Fitting a minibinder to a bacterial antitoxin domain

This site mixes greasy side chains, positively charged lysines and loops with exposed backbone. A binder must cover the nonpolar parts while offering partners to the polar groups it takes away from water. The target is a bacterial Antitoxin Xre/MbcA/ParS-like toxin-binding domain-containing protein, and the binder has 77 residues.

Target sequence: MSTLTEILSTDKIPAGEVSVFIKEIIQNTGVTEKTLAQAIGMSESQLHRMISKKSGNYRKHTVRPLERIAILVEEARKTLTAKGAKKWLNTPNPYLHDVAPILCLRSDKELEKVLSILASIKYGFPA

Starting binder: MTEEEMKEEFFKRAKERYPKVDDKILRKMAEFLLEELKDMVNPDIRNASEVGLSYTLVVFLVYSPGKKFLEKEEEKQ

Co-folded model of the target and the binder:
Amino acid sequence: MSTLTEILSTDKIPAGEVSVFIKEIIQNTGVTEKTLAQAIGMSESQLHRMISKKSGNYRKHTVRPLERIAILVEEARKTLTAKGAKKWLNTPNPYLHDVAPILCLRSDKELEKVLSILASIKYGFPA
Amino acid sequence: MTEEEMKEEFFKRAKERYPKVDDKILRKMAEFLLEELKDMVNPDIRNASEVGLSYTLVVFLVYSPGKKFLEKEEEKQ
């Protein structure tokens, strides 16, 4: 998780590093590859290719959805236990119209909404 | 905030959400949700709010794990 922010500071993102990062996301969130593909707006075939590709580069906009997930996971683990973060990320949430937080990251605006819900959990403000 | 006070907050919010459900069942839900809370948050967050237990977390727990709890209670019959 800690290396993705540094990696995404450029417009040439090594495919091998993206592959490692996707595997770390799966391990830290407990999401299936199917759920992850849905969360980032890709087919499962495209996700499998990203996991397998070891050379070449991606443009920043191609991996931006993965960066949104990394930001959310990092904040969830700061707010909740490791087990709690996995549960919360994958459980339908009433403030998100009964959709799981991990599936509500289609835009930067959606990420901001989900992060505000975490902040209200952490600091006690209503969402 | 004591565990009994946390259970009362869960019960109060559960009653608001599920007003037609028997209070005995909602009391059991409150006990279940306290254990869910302990798994999900460190004691510092659980007790750190100046106004007690986070409302956003209570709503999440009652509306989602609490709903699952009720579905399981129905399956027992």

All structures and binding outcomes here are computed, and none has been measured. Each step modifies the best design so far and is compared with it. Residues belong to the binder unless marked as the target's.

Step 1. Which way does predicted affinity move with T56L+V62I? T56, in helix 4, lies against target Y95, S120 and I121 and hydrogen-bonds to target S120 and the A127 backbone. V62 has no lasting contact.

Prediction: Sharply downward. The binder repositions, L56 only grazes target I121, and I62 finds no partner. Losing threonine's hydroxyl is a likely cause.

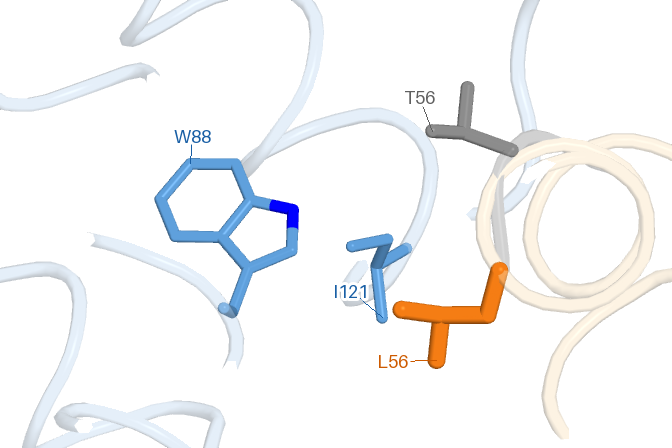
T56L near target W88 and I121, with the old binder laid onto the new pose; old side chains are gray, new ones orange and target residues blue. Each close-up shows one of several predicted models, with close polar atoms joined by dashes; the text goes by what most predictions agree on, which may be fewer bonds.

Step 2. Is S49A+F60N predicted to bind worse than the best design so far? Loop residue S49 brushes target G124, while F60, in helix 4, rests on target W88, T91 and N93.

Prediction: Yes, much worse. No reliable placement emerges. A small polar amide is probably a poor stand-in for a ring beside tryptophan.

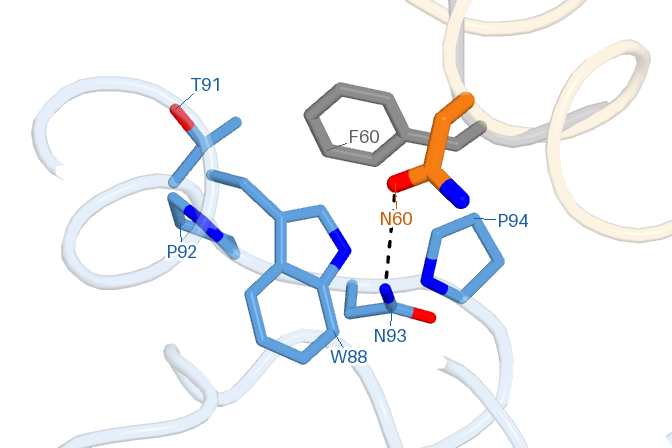
F60N with target W88, T91 and N93.

Step 3. Would you expect T56M+V59A to loosen the modelled hold? T56 makes the hydrogen bonds described above, and V59 leans on target Y95.

Prediction: Yes, greatly. The model cannot place the binder with confidence. Methionine lacks the hydroxyl and alanine offers less surface, so either could be responsible.

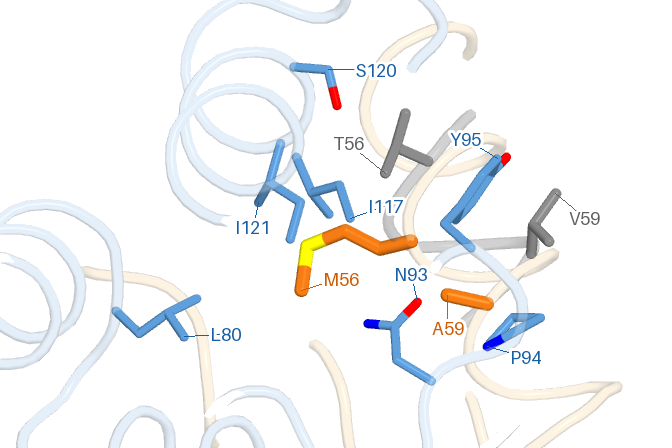
T56M+V59A laid onto the earlier pose, with target Y95, S120 and I121.

Step 4. Any predicted binding penalty from T56V+F60D? The old residues touch target S120 and W88, respectively, among others.

Prediction: Yes, a penalty. The binder moves and neither new residue keeps a contact, although N42 gains hydrogen bonds to the backbone of target R77, K78 and T79. Valine has threonine's shape without its hydroxyl, and aspartate likely dislikes the nonpolar patch.

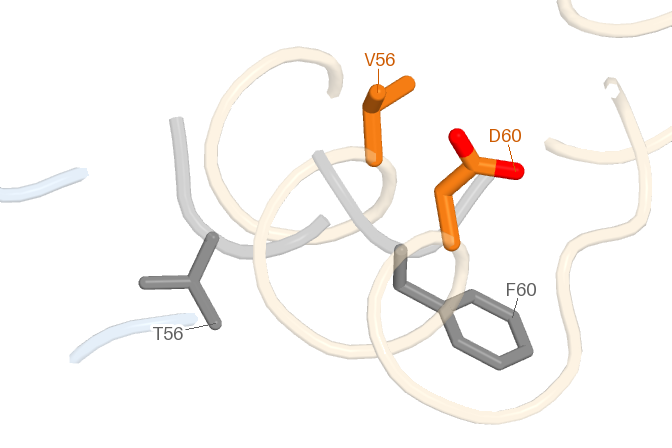
T56V+F60D, with the old binder laid onto the new pose and no target residue close enough to draw.

Step 5. What does V41Y+S64T do to predicted binding? Loop residue V41 skims target L80 and T81, and S64, in helix 4, hydrogen-bonds to the target P92 backbone.

Prediction: It weakens binding. Y41 bonds to the target I121 backbone, and T64 keeps its bond while touching target T91. However, M40 loses a hydrogen bond to target T81 and F60 leaves target N93, so the added bulk may disturb neighbors.

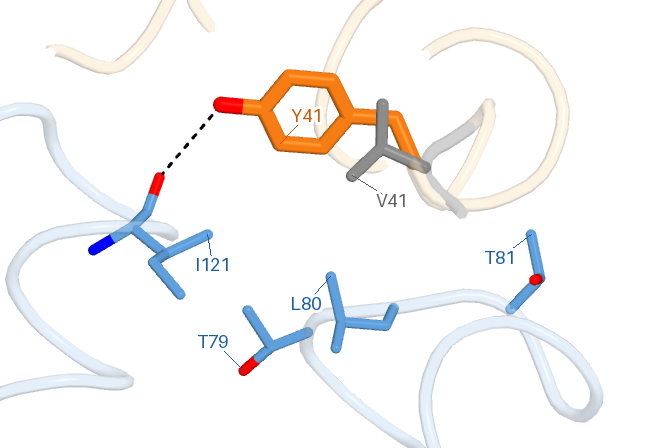
V41Y with target L80, T81 and I121.

Step 6. Can you tell how predicted binding shifts, if at all, with D39Y+S54F? D39, in helix 2, forms a salt bridge with target K87 and a backbone hydrogen bond to target T81. Loop residue S54 bonds to the target S120 backbone and touches target I121.

Prediction: It shifts far downward. No dependable complex appears. The rings remove a charge and a small hydrogen-bonding side chain, and may also crowd the interface.

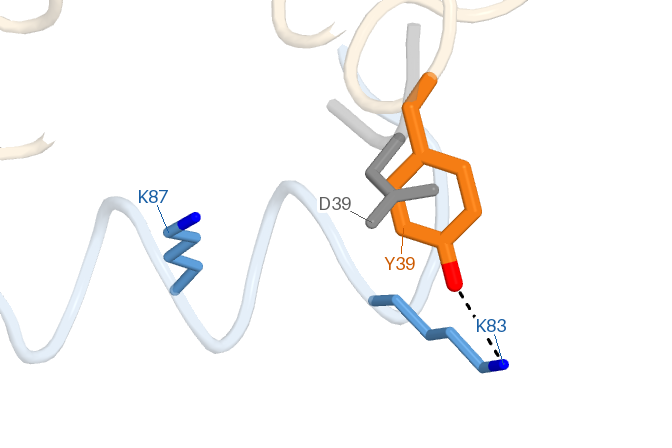
D39Y with target K83 and K87.

Step 7. In which direction does E36K+D39E move predicted affinity? Both old residues form salt bridges with target K87.

Prediction: Downward. K36 has no stable partner, and E39 pairs with target K83 instead. Target K87 loses both acids, and a lysine placed nearby probably repels it.

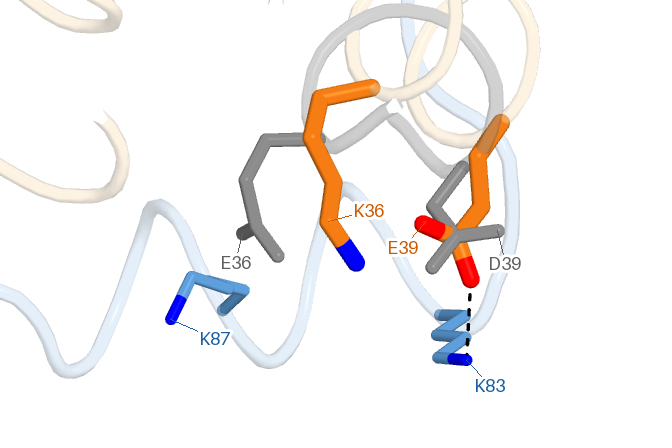
E36K+D39E with target K83 and K87.

Step 8. Is F60H+S64T a worse binder in the model? F60 covers target W88, T91 and N93, and S64 bonds to the target P92 backbone.

Prediction: Yes, by a wide margin. H60 still meets target W88 and T91, and T64 touches target T91, but the bond to target P92 is gone. A smaller, more polar ring may cover this patch less well, though S64T could share the blame.

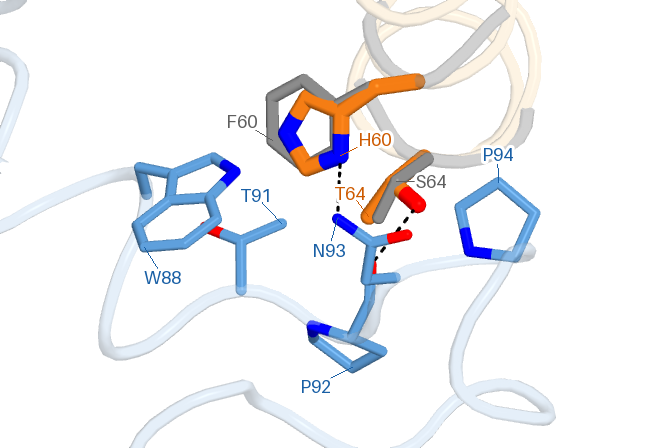
F60H+S64T with target W88, T91, P92 and N93.

Step 9. Would you expect D39E+N42L to loosen the predicted hold? D39 pairs with target K87, while loop residue N42 only brushes target T81.

Prediction: No, it tightens it, and both substitutions are carried forward. E39 bridges target K83 and K87. L42 lies along target K78, T79, L80 and T81, making a backbone hydrogen bond with target T79. Longer reach and added nonpolar contact may both help. D39E also appeared in step 7, which suggests that its partner substitution matters.

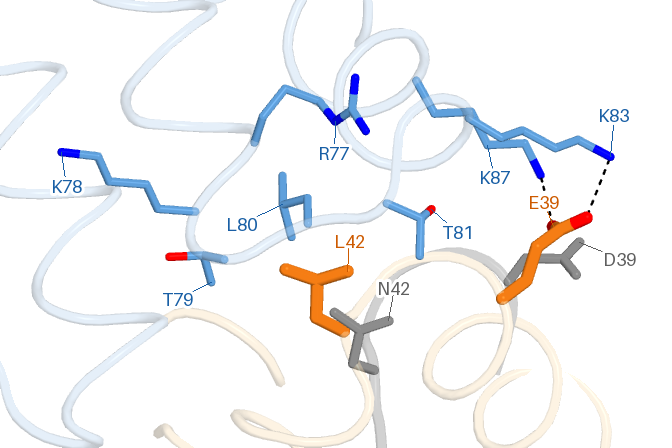
D39E+N42L with target K78, T79, L80, T81, K83 and K87.

Step 10. Does Y55R+F60I carry a predicted penalty? Y55, in helix 4, grazes target Y95, and F60 sits against target W88 and T91.

Prediction: Yes, it does. R55 remains marginal, I60 moves over to target N93, P94, Y95 and I121, and S64 loses its bond to target P92. With target W88 no longer covered by this position, greasiness alone seems insufficient.

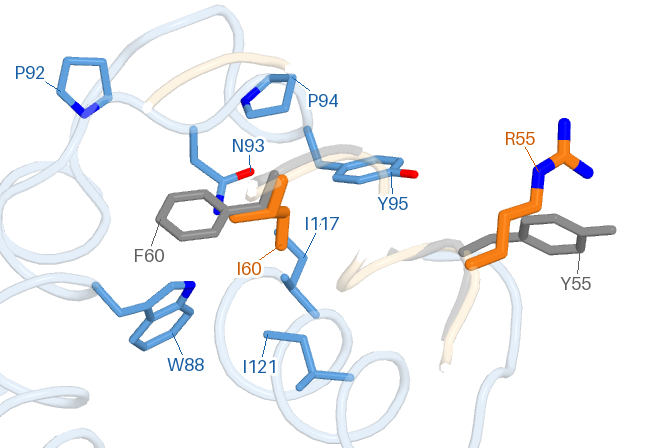
Y55R+F60I with target W88, P94, Y95 and I121.

Step 11. What does Y63H+P65L do to modelled binding? Both sit in helix 4, where Y63 rests on target P94 and P65 has no lasting contact.

Prediction: It strengthens binding, and both substitutions are kept. H63 only skims target P94, while L65 lies against target K87. Further away, V51 meets target P126, and L53 and S54 bond to the backbone of target A127 and I121, respectively. Removing proline may let the helix settle better, but neither substitution is tested alone.

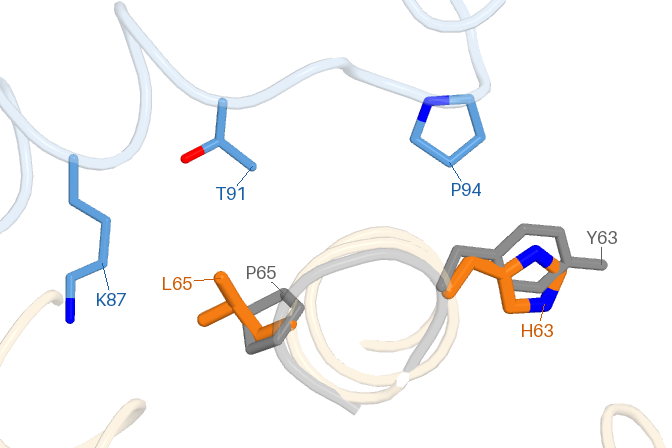
Y63H+P65L with target K87, T91 and P94.

Step 12. How does predicted binding shift, if at all, with L53H+L57Y? Loop residue L53 makes a backbone hydrogen bond with target A127, and L57, in helix 4, touches target I121.

Prediction: It shifts steeply downward. Y57 still meets target I121, but H53 disengages, and V51 and S54 lose the contacts gained in step 11. The rings may displace this loop.

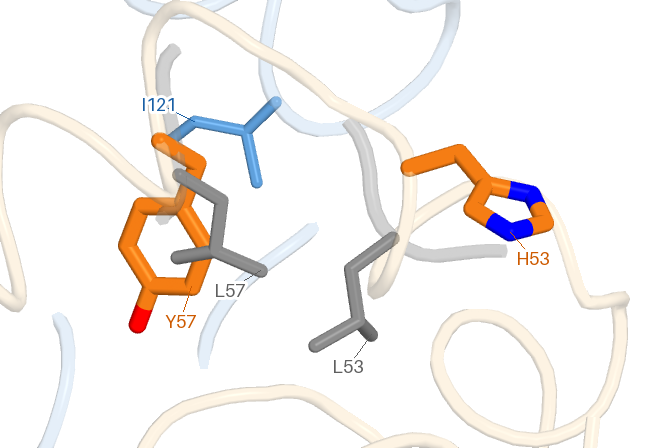
L53H+L57Y with target I121.

Step 13. Which way does L42M+S54K take predicted affinity? L42 lines target K78 through T81. S54 bonds to the backbone of target S120 and I121 and lies against target G124.

Prediction: Far downward. M42 merely brushes target T81, K54 finds no partner, and L53 loses its backbone bond. Lysine is probably too long for serine's niche, and methionine may fit less snugly than leucine.

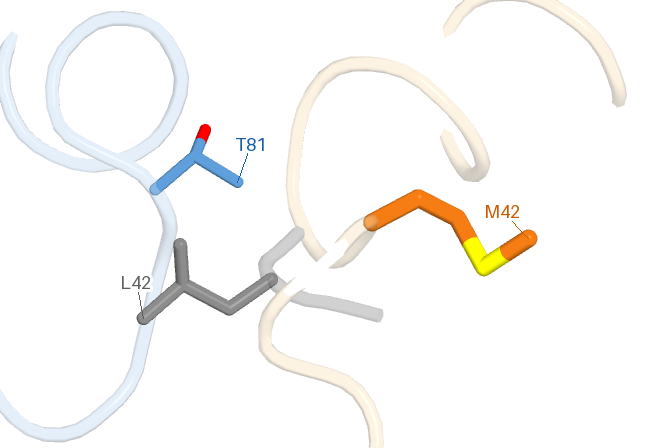
L42M near target T81, with the old binder laid onto the new pose.

Step 14. Is M40Q+Y55F predicted to bind worse than the best design so far? M40, in helix 2, contacts target G84, K87 and W88, and its backbone bonds to target T81. Y55 now touches target A127 and makes a backbone bond with target F125.

Prediction: Yes, far worse. No trustworthy arrangement is found. Burying a polar amide in methionine's place is a plausible cost, although Y55F is not cleared.

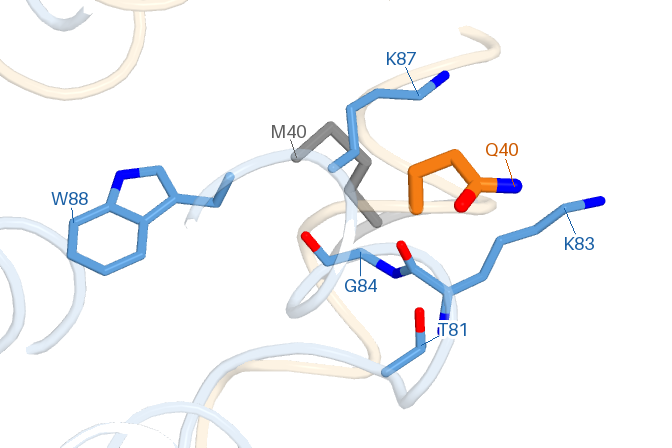
M40Q laid onto the earlier pose, with target T81, G84, K87 and W88.

Step 15. Would you expect R13Y+L57E to loosen the computed hold? R13, in helix 1, grazes target A127, and L57 rests on target I121.

Prediction: Yes, severely. Y13 has no lasting contact, and E57 stays against target I121. H63 gains a hydrogen bond to target D98, but L53 and S54 lose backbone bonds to the target. A charge against isoleucine is likely unfavorable.

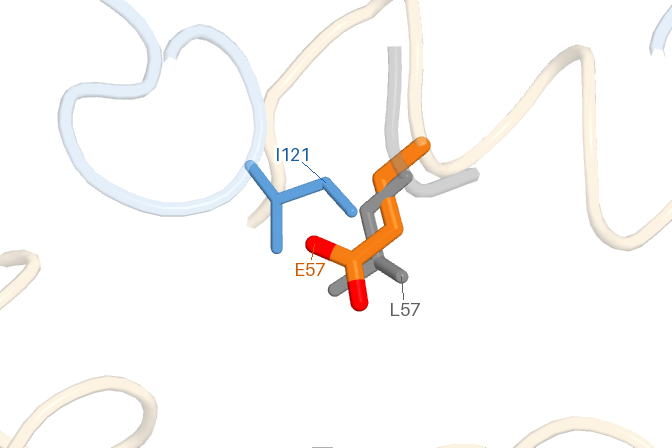
L57E with target I121.

Step 16. Any predicted penalty from L57R+V58P? These helix 4 residues touch target I121 and A127, respectively.

Prediction: Yes, a large one. The binder has no convincing placement. Arginine puts charge at a nonpolar contact, and proline may distort the helix.

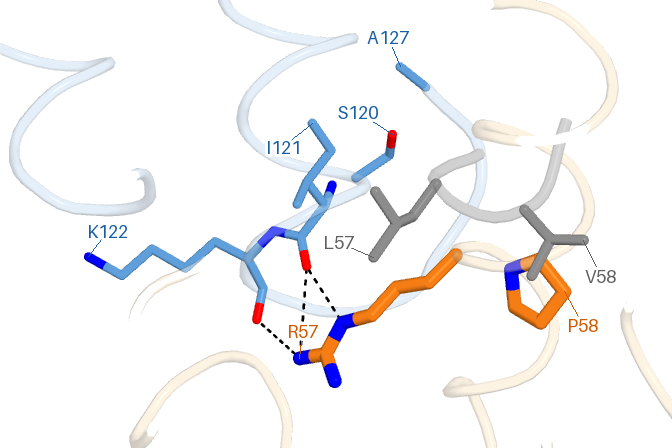
L57R+V58P with target S120, I121, K122 and A127.

Step 17. What does Y55R+L65A do to predicted binding? Y55 engages target F125 and A127, and L65 lies against target K87.

Prediction: It weakens binding. R55 only skims target Y95, and A65 makes no stable contact. E39 and M40 also lose target K87, hinting that leucine helps organize that region, though Y55R could contribute.

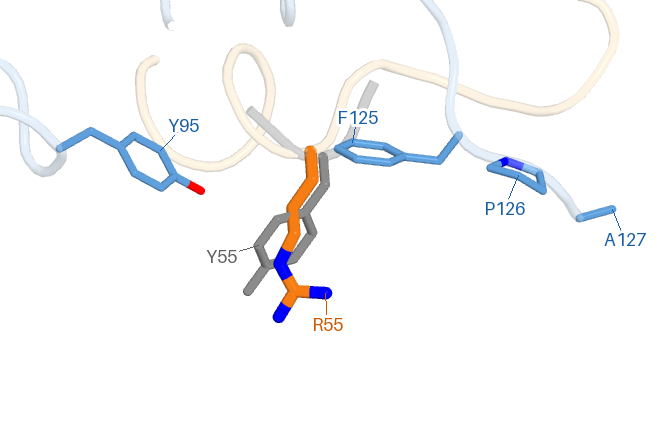
Y55R with target Y95, F125, P126 and A127.

The best design overall comes from step 11, carries D39E+N42L+Y63H+P65L, and is predicted to bind far better than the start, with a confidently modelled interface.

Final binder: MTEEEMKEEFFKRAKERYPKVDDKILRKMAEFLLEELKEMVLPDIRNASEVGLSYTLVVFLVHSLGKKFLEKEEEKQ

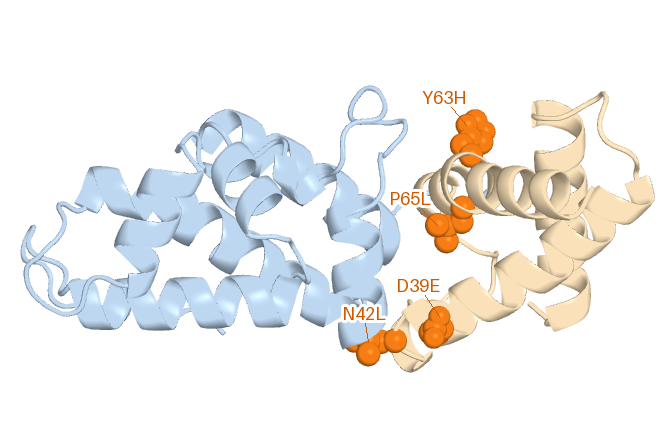
The final complex, with the target pale blue, the binder pale orange and side chains that differ from the start as orange spheres.

The predictions favor nonpolar cover at the center: M40 and F60 against target W88, L57 against target I121, and V59 against target P94 and Y95. They favor small hydroxyl side chains at S54 and T56 for target S120 and I121, and at S64 for the target P92 backbone. Acids at positions 36 and 39 suit the target's lysines, K87 and K83. L42 lines the target T79 region, L65 covers target K87, and the backbone of L53 and Y55 pairs with the target's tail.

The predictions disfavor a positive charge at position 36, bulk at 54, loss of the hydroxyl at 56, polar or charged replacements at 40 and 57, and every tested replacement for F60. Because substitutions always come in pairs, each of these single-position preferences remains an inference.